Ranking variants of a minibinder against acetylglutamate kinase

The target was acetylglutamate kinase from Bacillales.

Target sequence: MYTYWQSYYSPTHNPYGNFDLLTRNYRISKNENFLKGYMRSLWEQHVAWTRLAIISIIFDLPDVDATVGRLLQNATHMGLSLEPFYGENAVEKYSALIKDHLVLAADLVKAAKAGDQNAASSIEKKWYANADEITDFLHSINPYIDKEDFRKMFYEHLALTKAEALAILNKDYASGVKLYDKIEKEALEMADTITDAIVKQFPQVFQ

Starting minibinder sequence: SKELRAFYEQEKKENPEKLAAMKAELQALIEAGASEEDIEYSARQTEIFARFSGFFLRHVQREIDAQ

The two are predicted to dock like this:
């Protein structure tokens, strides 16, 4: 079982270079290491369960309700990650925004599968508007989350997720897999952006 | 694992000590007549640490229980 903090505390020594990287990483506080791993795990689960839900929807798999249900729990977990820093109102707002985001993504996949281009276009506009709401909310609680930089990352996340769904829908499975590697990398960048901003906002908590 | 439990016990011991040190620093700022901005900053960091340390320990405990 992988725990979020253990990946940053395991010493691996190579006398020709790796010691300097491990020494630098060890200087990151235990609290920061935990938060980084915790956030990365949430965003990893976010994109993994999204891909599983896309597959279940496109192929009418019998697990679709269970898979989508599990994906929606990710919104609750992501919201709860804000509690120690921003309190229960932030938890509720973020959870609701992420749940809306995931529902819009599922609806977009269903509309695309049905060939309903008008519905897909309408849902996609709402999906991007929801991403703007999430970006504005995160900036409102933490000014170290740059609004324009985070919006650009989130728009790339949406574009890649749509491209993944379309690749699978068009039976281009190799492209879908390559896109998932990009989606995973982008999601971890978003997680790190949030983590770094929280650490900047509350530096004494992470020293 | 055994390492995870040892880590939990160390953090459970150290977190109250750091919180007490942060509270002492806040009190010293108040007694020295520091600016309201400095006092508020110290108080906010102290409150957030208390909440985060509890959140952190609960998460580690859940990982231990899942073993």
């Amino acid at each position: 079982m992988y725990t979020y903090w253990q990946s940053y505390y395991s010493p691996t020594h190579n006398p020709y270079g790796n010691f300097d990287l491990l020494t630098r990483n060890y200087r990151i506080s235990k609290n920061e290491n935990f938060l980084k791993g915790y956030m990365r795990s949430l965003w990893e689960q976010h994109v993994a369960w999204t891909r599983l839900a896309i597959i279940s929807i496109i192929f009418d798999l019998p697990d679709v309700d269970a898979t989508v249900g599990r994906l929606l729990q990710n919104a609750t977990h992501m919201g709860l990650s804000l509690e120690p820093f921003y309190g229960e109102n932030a938890v509720e707002k973020y959870s609701a925004l992420i749940k809306d985001h995931l529902v819009l993504a599922a609806d977009l996949v269903k509309a695309a599968k049905a060939g309903d281009q008008n519905a897909a276009s309408s849902i996609e506009k709402k999906w991007y508007a929801n991403a703007d709401e999430i970006t504005d909310f995160l900036h409102s609680i933490n000014p170290y989350i740059d609004k324009e930089d985070f919006r650009k990352m989130f728009y790339e996340h949406l574009a890649l997720t749509k491209a993944e769904a379309l690749a699978i829908l068009n039976k281009d499975y190799a492209s879908g897999v390559k896109l998932y590697d990009k989606i995973e990398k982008e999601a971890l960048e978003m997680a790190d952006t949030i983590t770094d901003a929280i650490v900047k906002q509350f530096p004494q908590v992470f020293q | 694992s055994k390492e995870l439990r040892a880590f939990y016990e160390q953090e459970k011991k150290e977190n109250p000590e750091k919180l007490a040190a942060m509270k002492a620093e806040l009190q010293a700022l108040i007694e020295a007549g520091a600016s309201e901005e400095d006092i508020e900053y110290s108080a906010r960091q102290t409150e957030i640490f208390a909440r985060f340390s509890g959140f952190f320990l609960r998460h580690v405990q859940r990982e231990i229980d899942a073993q």

Every structure and change in binding described here was predicted by computation, not measured.

The first mutant, F7Y in the binder's first helix, was predicted to be tolerated, and the starting design remained the running best. F7 had packed against target W5 and K30, whereas the tyrosine lay against target Y9 and K30, apparently an even exchange of aromatic partners.

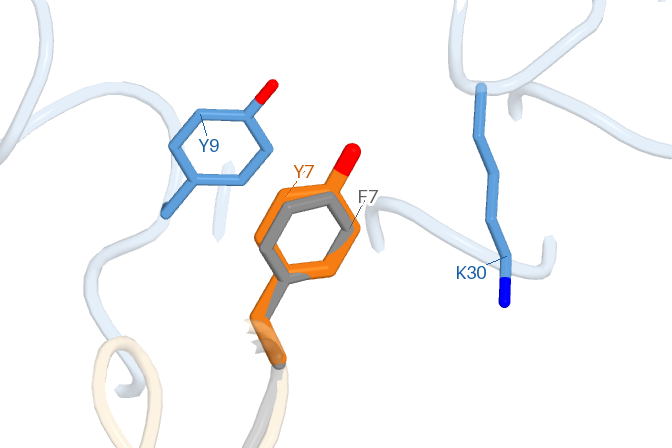
F7Y near target Y9 and K30, with the old side chain overlaid in gray, the new one in orange and target residues in blue. These views use one predicted model apiece and draw its polar contacts as dashes; some don't hold up in repeat predictions, and the text doesn't count them.

Combining I48M and R51V in the second helix was predicted to be severely damaging. I48 had rested on target F85, F202 and V205, while R51 had packed against target P84 and hydrogen-bonded to its backbone. The mutant could not be placed reliably on the target, and neither mutation could be singled out.

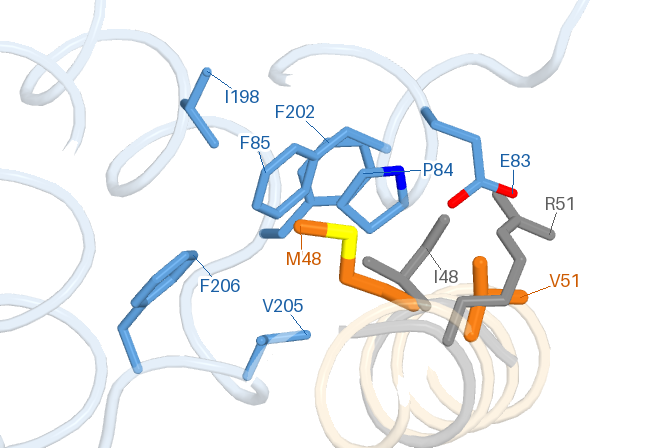
I48M and R51V laid onto the earlier pose, near target P84, F85, F202 and V205.

The triple mutant K18V, F52I and F55L was far less likely to bind, by the model. K18 had hydrogen-bonded to the backbone of target Q204 and Q207. F52 had filled a largely hydrophobic patch including target F34, L35, F85 and F206, and F55 had covered target F34, Y38 and P84. Smaller side chains may have left these surfaces poorly filled, but no dependable binding geometry emerged to show it.

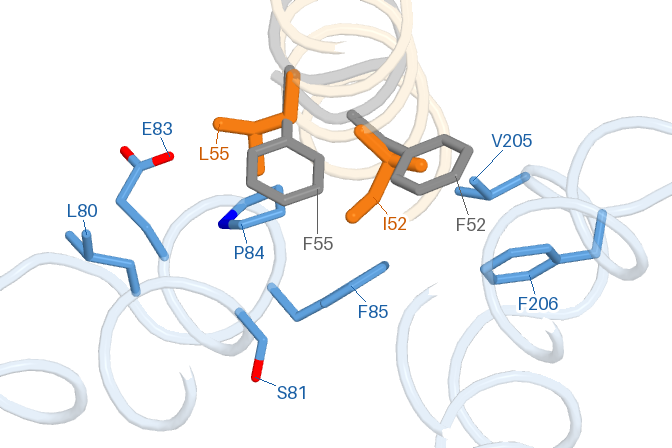
F52I and F55L laid onto the earlier pose, near target L80, P84, F85 and F206.

F7M was computed to be neutral and was not kept. Methionine lost the ring's packing on target W5 and only grazed target K30, while binder E11 and E14 gained salt bridges to target R27, which may have compensated.

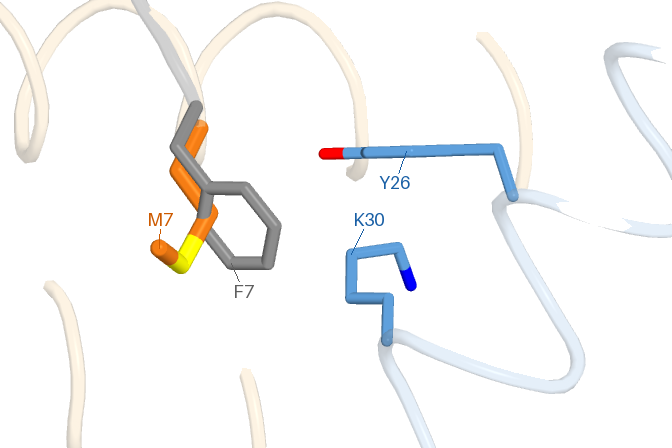
F7M, with the old binder overlaid, beside target Y26 and K30.

L4Y, early in the first helix, was predicted to diminish binding. Leucine had leaned on target W5, but tyrosine found no lasting partner, and binder F52 lost contact with target P84. The larger, more polar ring probably fitted this spot less well.

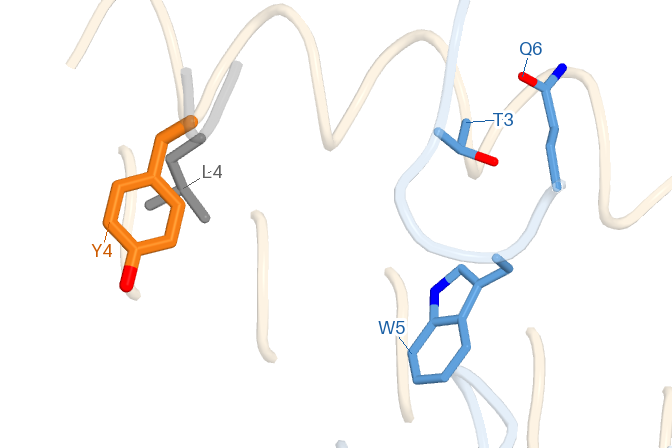
L4Y beside target T3, W5 and Q6.

F56Q, in the second helix, was predicted to boost binding and became the running best. Glutamine preserved the packing on target F34 and added a hydrogen bond to target N31, suggesting that an amide suited this polar edge of the hydrophobic patch. Elsewhere, binder K18 gained a hydrogen bond to the backbone of target V205 and binder F55 reached target S81, although binder F52 left target P84.

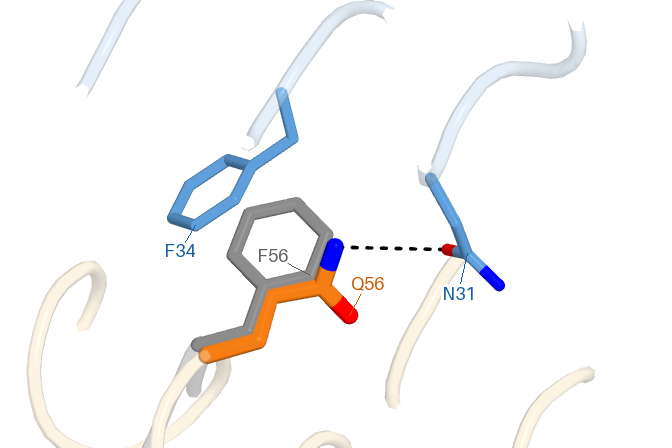
F56Q beside target N31 and F34.

Adding E11V, D38A and I48V gave a mutant that was superior by the score, and all three were carried forward. V11 gave up a salt bridge to target K30 and scarcely reached it, though binder F7 gained packing there. Binder position 38 had no stable contact before or after, and V48 met target F85, F202 and V205 as isoleucine had. These contacts did not explain the gain.

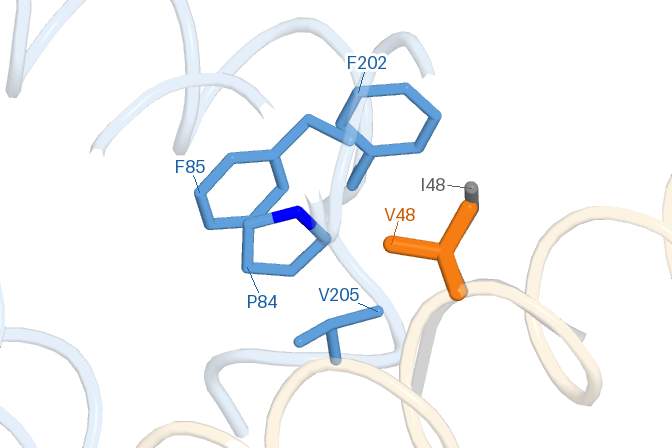
I48V among target P84, F85, F202 and V205.

Y41N made no appreciable difference to predicted binding, so the running best stood. This second-helix tyrosine had only brushed target P203 and Q204, and asparagine brushed Q204 alone, as might be expected of a peripheral position.

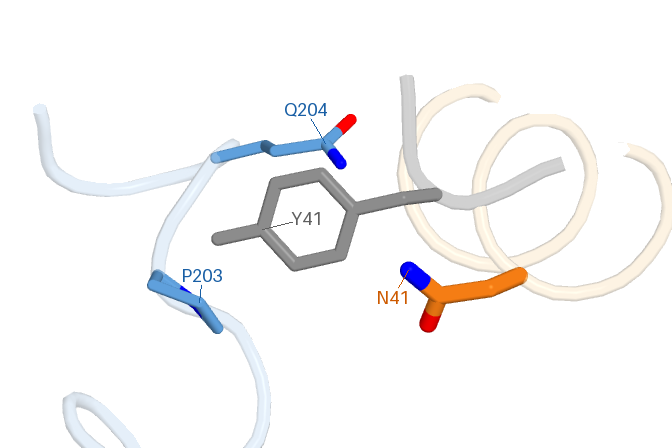
Y41N beside target P203 and Q204.

Q45F with Q56A was computed to be strongly unfavorable. Q45 had hydrogen-bonded to the backbone of target Q201 and Q204, whereas phenylalanine merely packed against target F202, P203 and Q204. A56 still touched target F34 but lost the bond to target N31. Leaving those polar groups without binder partners was a plausible cause, although each mutation's share was unknown.

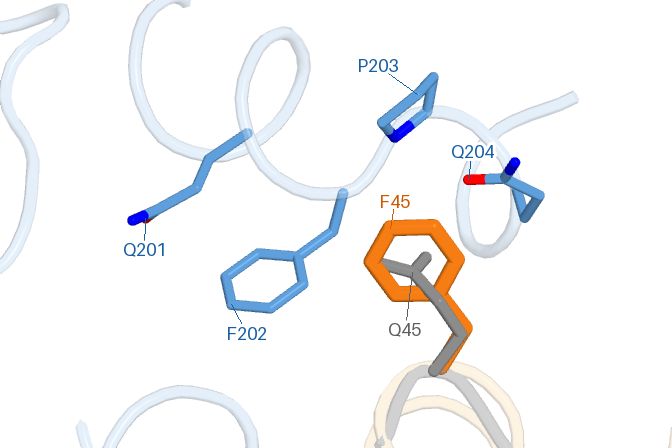
Q45F, with the old binder overlaid, near target Q201, F202, P203 and Q204.

The mutant carrying F49V, F52W and Q56L was inferior by the score. V49 touched target Q204 where F49 had touched target V205. W52 kept the phenylalanine's partners and hydrogen-bonded to target N31, while L56 lost its bond to that residue but stayed on target F34. The binder also shifted, perhaps to accommodate the bulkier tryptophan, which made the loss hard to assign.

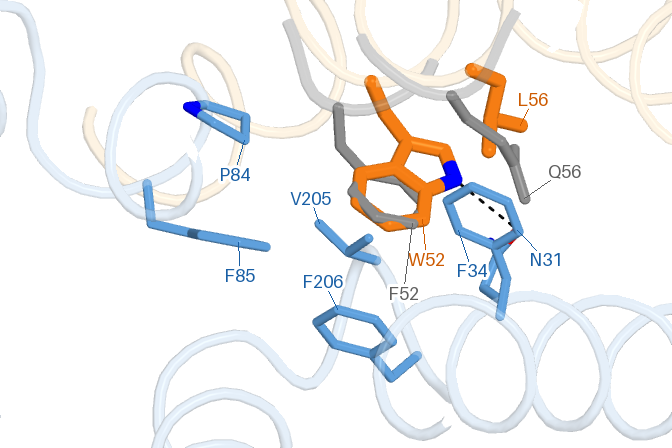
F52W and Q56L among target N31, F34, F85, V205 and F206.

Together, F49Y, R51T and V60R were predicted to diminish binding sharply. Y49 still lay on target V205, T51 retained the packing and backbone hydrogen bond at target P84, and R60 packed against target F34, which valine had hardly reached. Binder F7 came away from target F34 and binder F55 from target S81, but the contacts offered little reason for so large a drop.

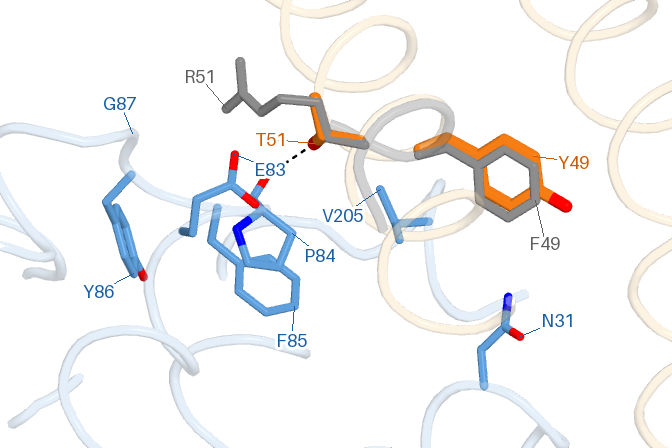
R51T and F49Y near target N31, E83, P84, F85 and V205.

With N15L, R51L and F55Y, the design was less likely to bind, by the model. The leucines gave up hydrogen bonds to target K30 and the backbone of target P84, respectively. Y55 formed new ones to target Y38 and the backbone of target L80, but no longer packed against target F34 or S81. The new bonds apparently did not offset the combined losses.

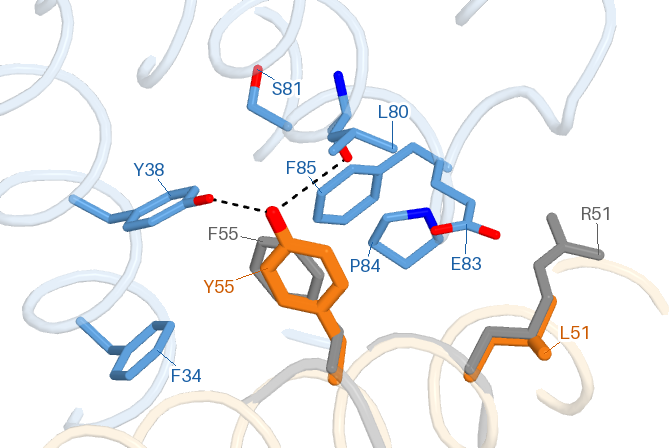
F55Y and R51L near target F34, Y38, L80 and P84.

F7Y paired with N15D was predicted to be advantageous, and this mutant became the running best. Y7 kept the packing on target K30 and F34 and added a hydrogen bond to the K30 backbone, while D15 replaced a hydrogen bond to that lysine with a salt bridge. Binder R51 also gained a bond to the backbone of target E83, and binder F52 exchanged target V205 for L35 and P84. A closer hold on target K30 may have helped. F7Y alone had been neutral, but in a different background, so the credit could not go to N15D alone.

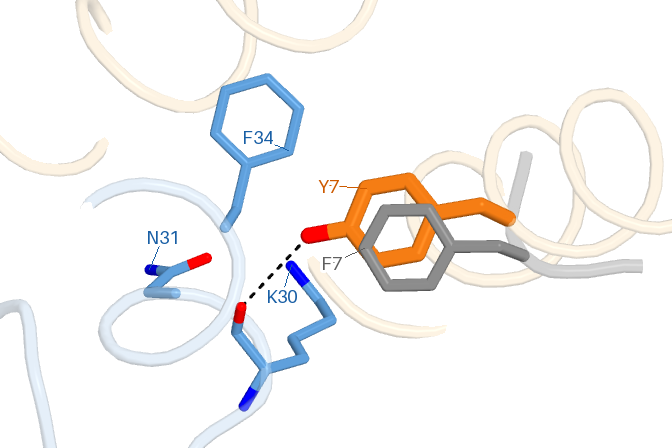
F7Y beside target K30, N31 and F34.

K13R with F55M was predicted to be tolerated but was not adopted. Binder position 13 made no persistent contact with either side chain. M55 lost target F34 and S81 yet held target Y38 and P84, suggesting that a flexible hydrophobic chain could stand in for the ring.

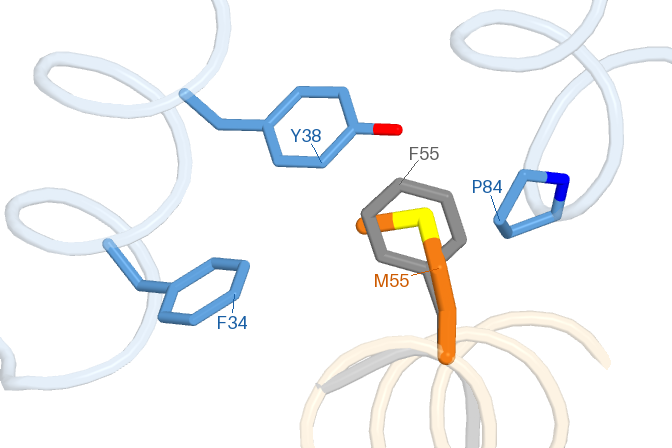
F55M, with the old binder overlaid, near target F34, Y38 and P84.

The pairing of Y41N and Q56M was computed to be unfavorable. N41 again only skimmed target Q204. M56 packed against target N31 and F34 without the hydrogen bond to N31, while binder H59 gained one to target Y4. Since Y41N had been neutral in an earlier background, loss of the glutamine's amide was the likelier cause.

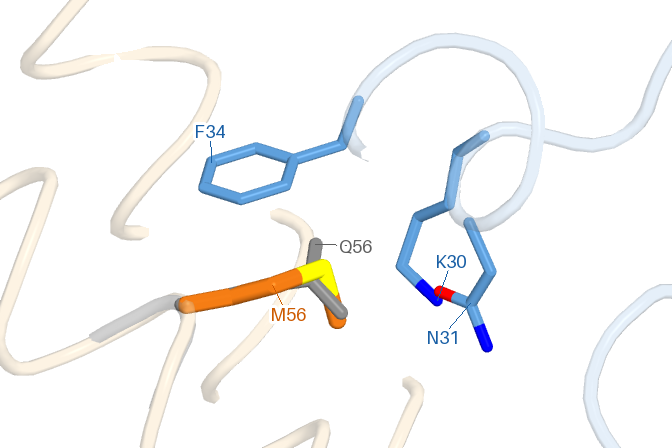
Q56M beside target K30, N31 and F34.

The best design overall carried F7Y, E11V, N15D, D38A, I48V and F56Q. It was far superior to the start by the score, and its interface was predicted with confidence.

Final sequence: SKELRAYYEQVKKEDPEKLAAMKAELQALIEAGASEEAIEYSARQTEVFARFSGFQLRHVQREIDAQ

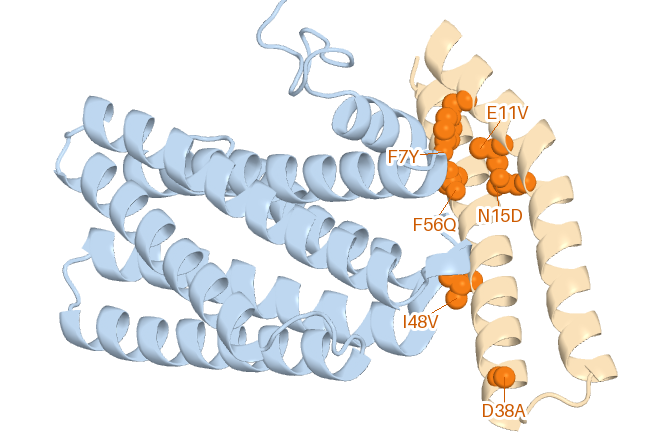
The final complex, with the target in pale blue, the binder in pale orange and side chains that differ from the start as orange spheres.

The predictions favored a hydrophobic center on the binder's second helix. Binder F52 lay against target F34, L35, F85 and F206, valine or isoleucine at binder position 48 against target F85, F202 and V205, and binder F49 against target V205. Phenylalanine or methionine at binder position 55 covered target Y38 and P84. Around this center, they favored polar side chains with specific partners: binder Q45 for the backbone of target Q201 and Q204, binder R51 for target E83 and P84, binder Q56 for target N31, and binder Y7 and D15 together for target K30. Of these, Q56 had the most direct support.

The predictions argued against tyrosine at binder position 4 and against trading Q56 for a nonpolar residue. Every mutant that replaced binder Q45, F49, R51 or F52 also ranked lower, though always with other mutations present, so the cautious reading was to leave those side chains in place.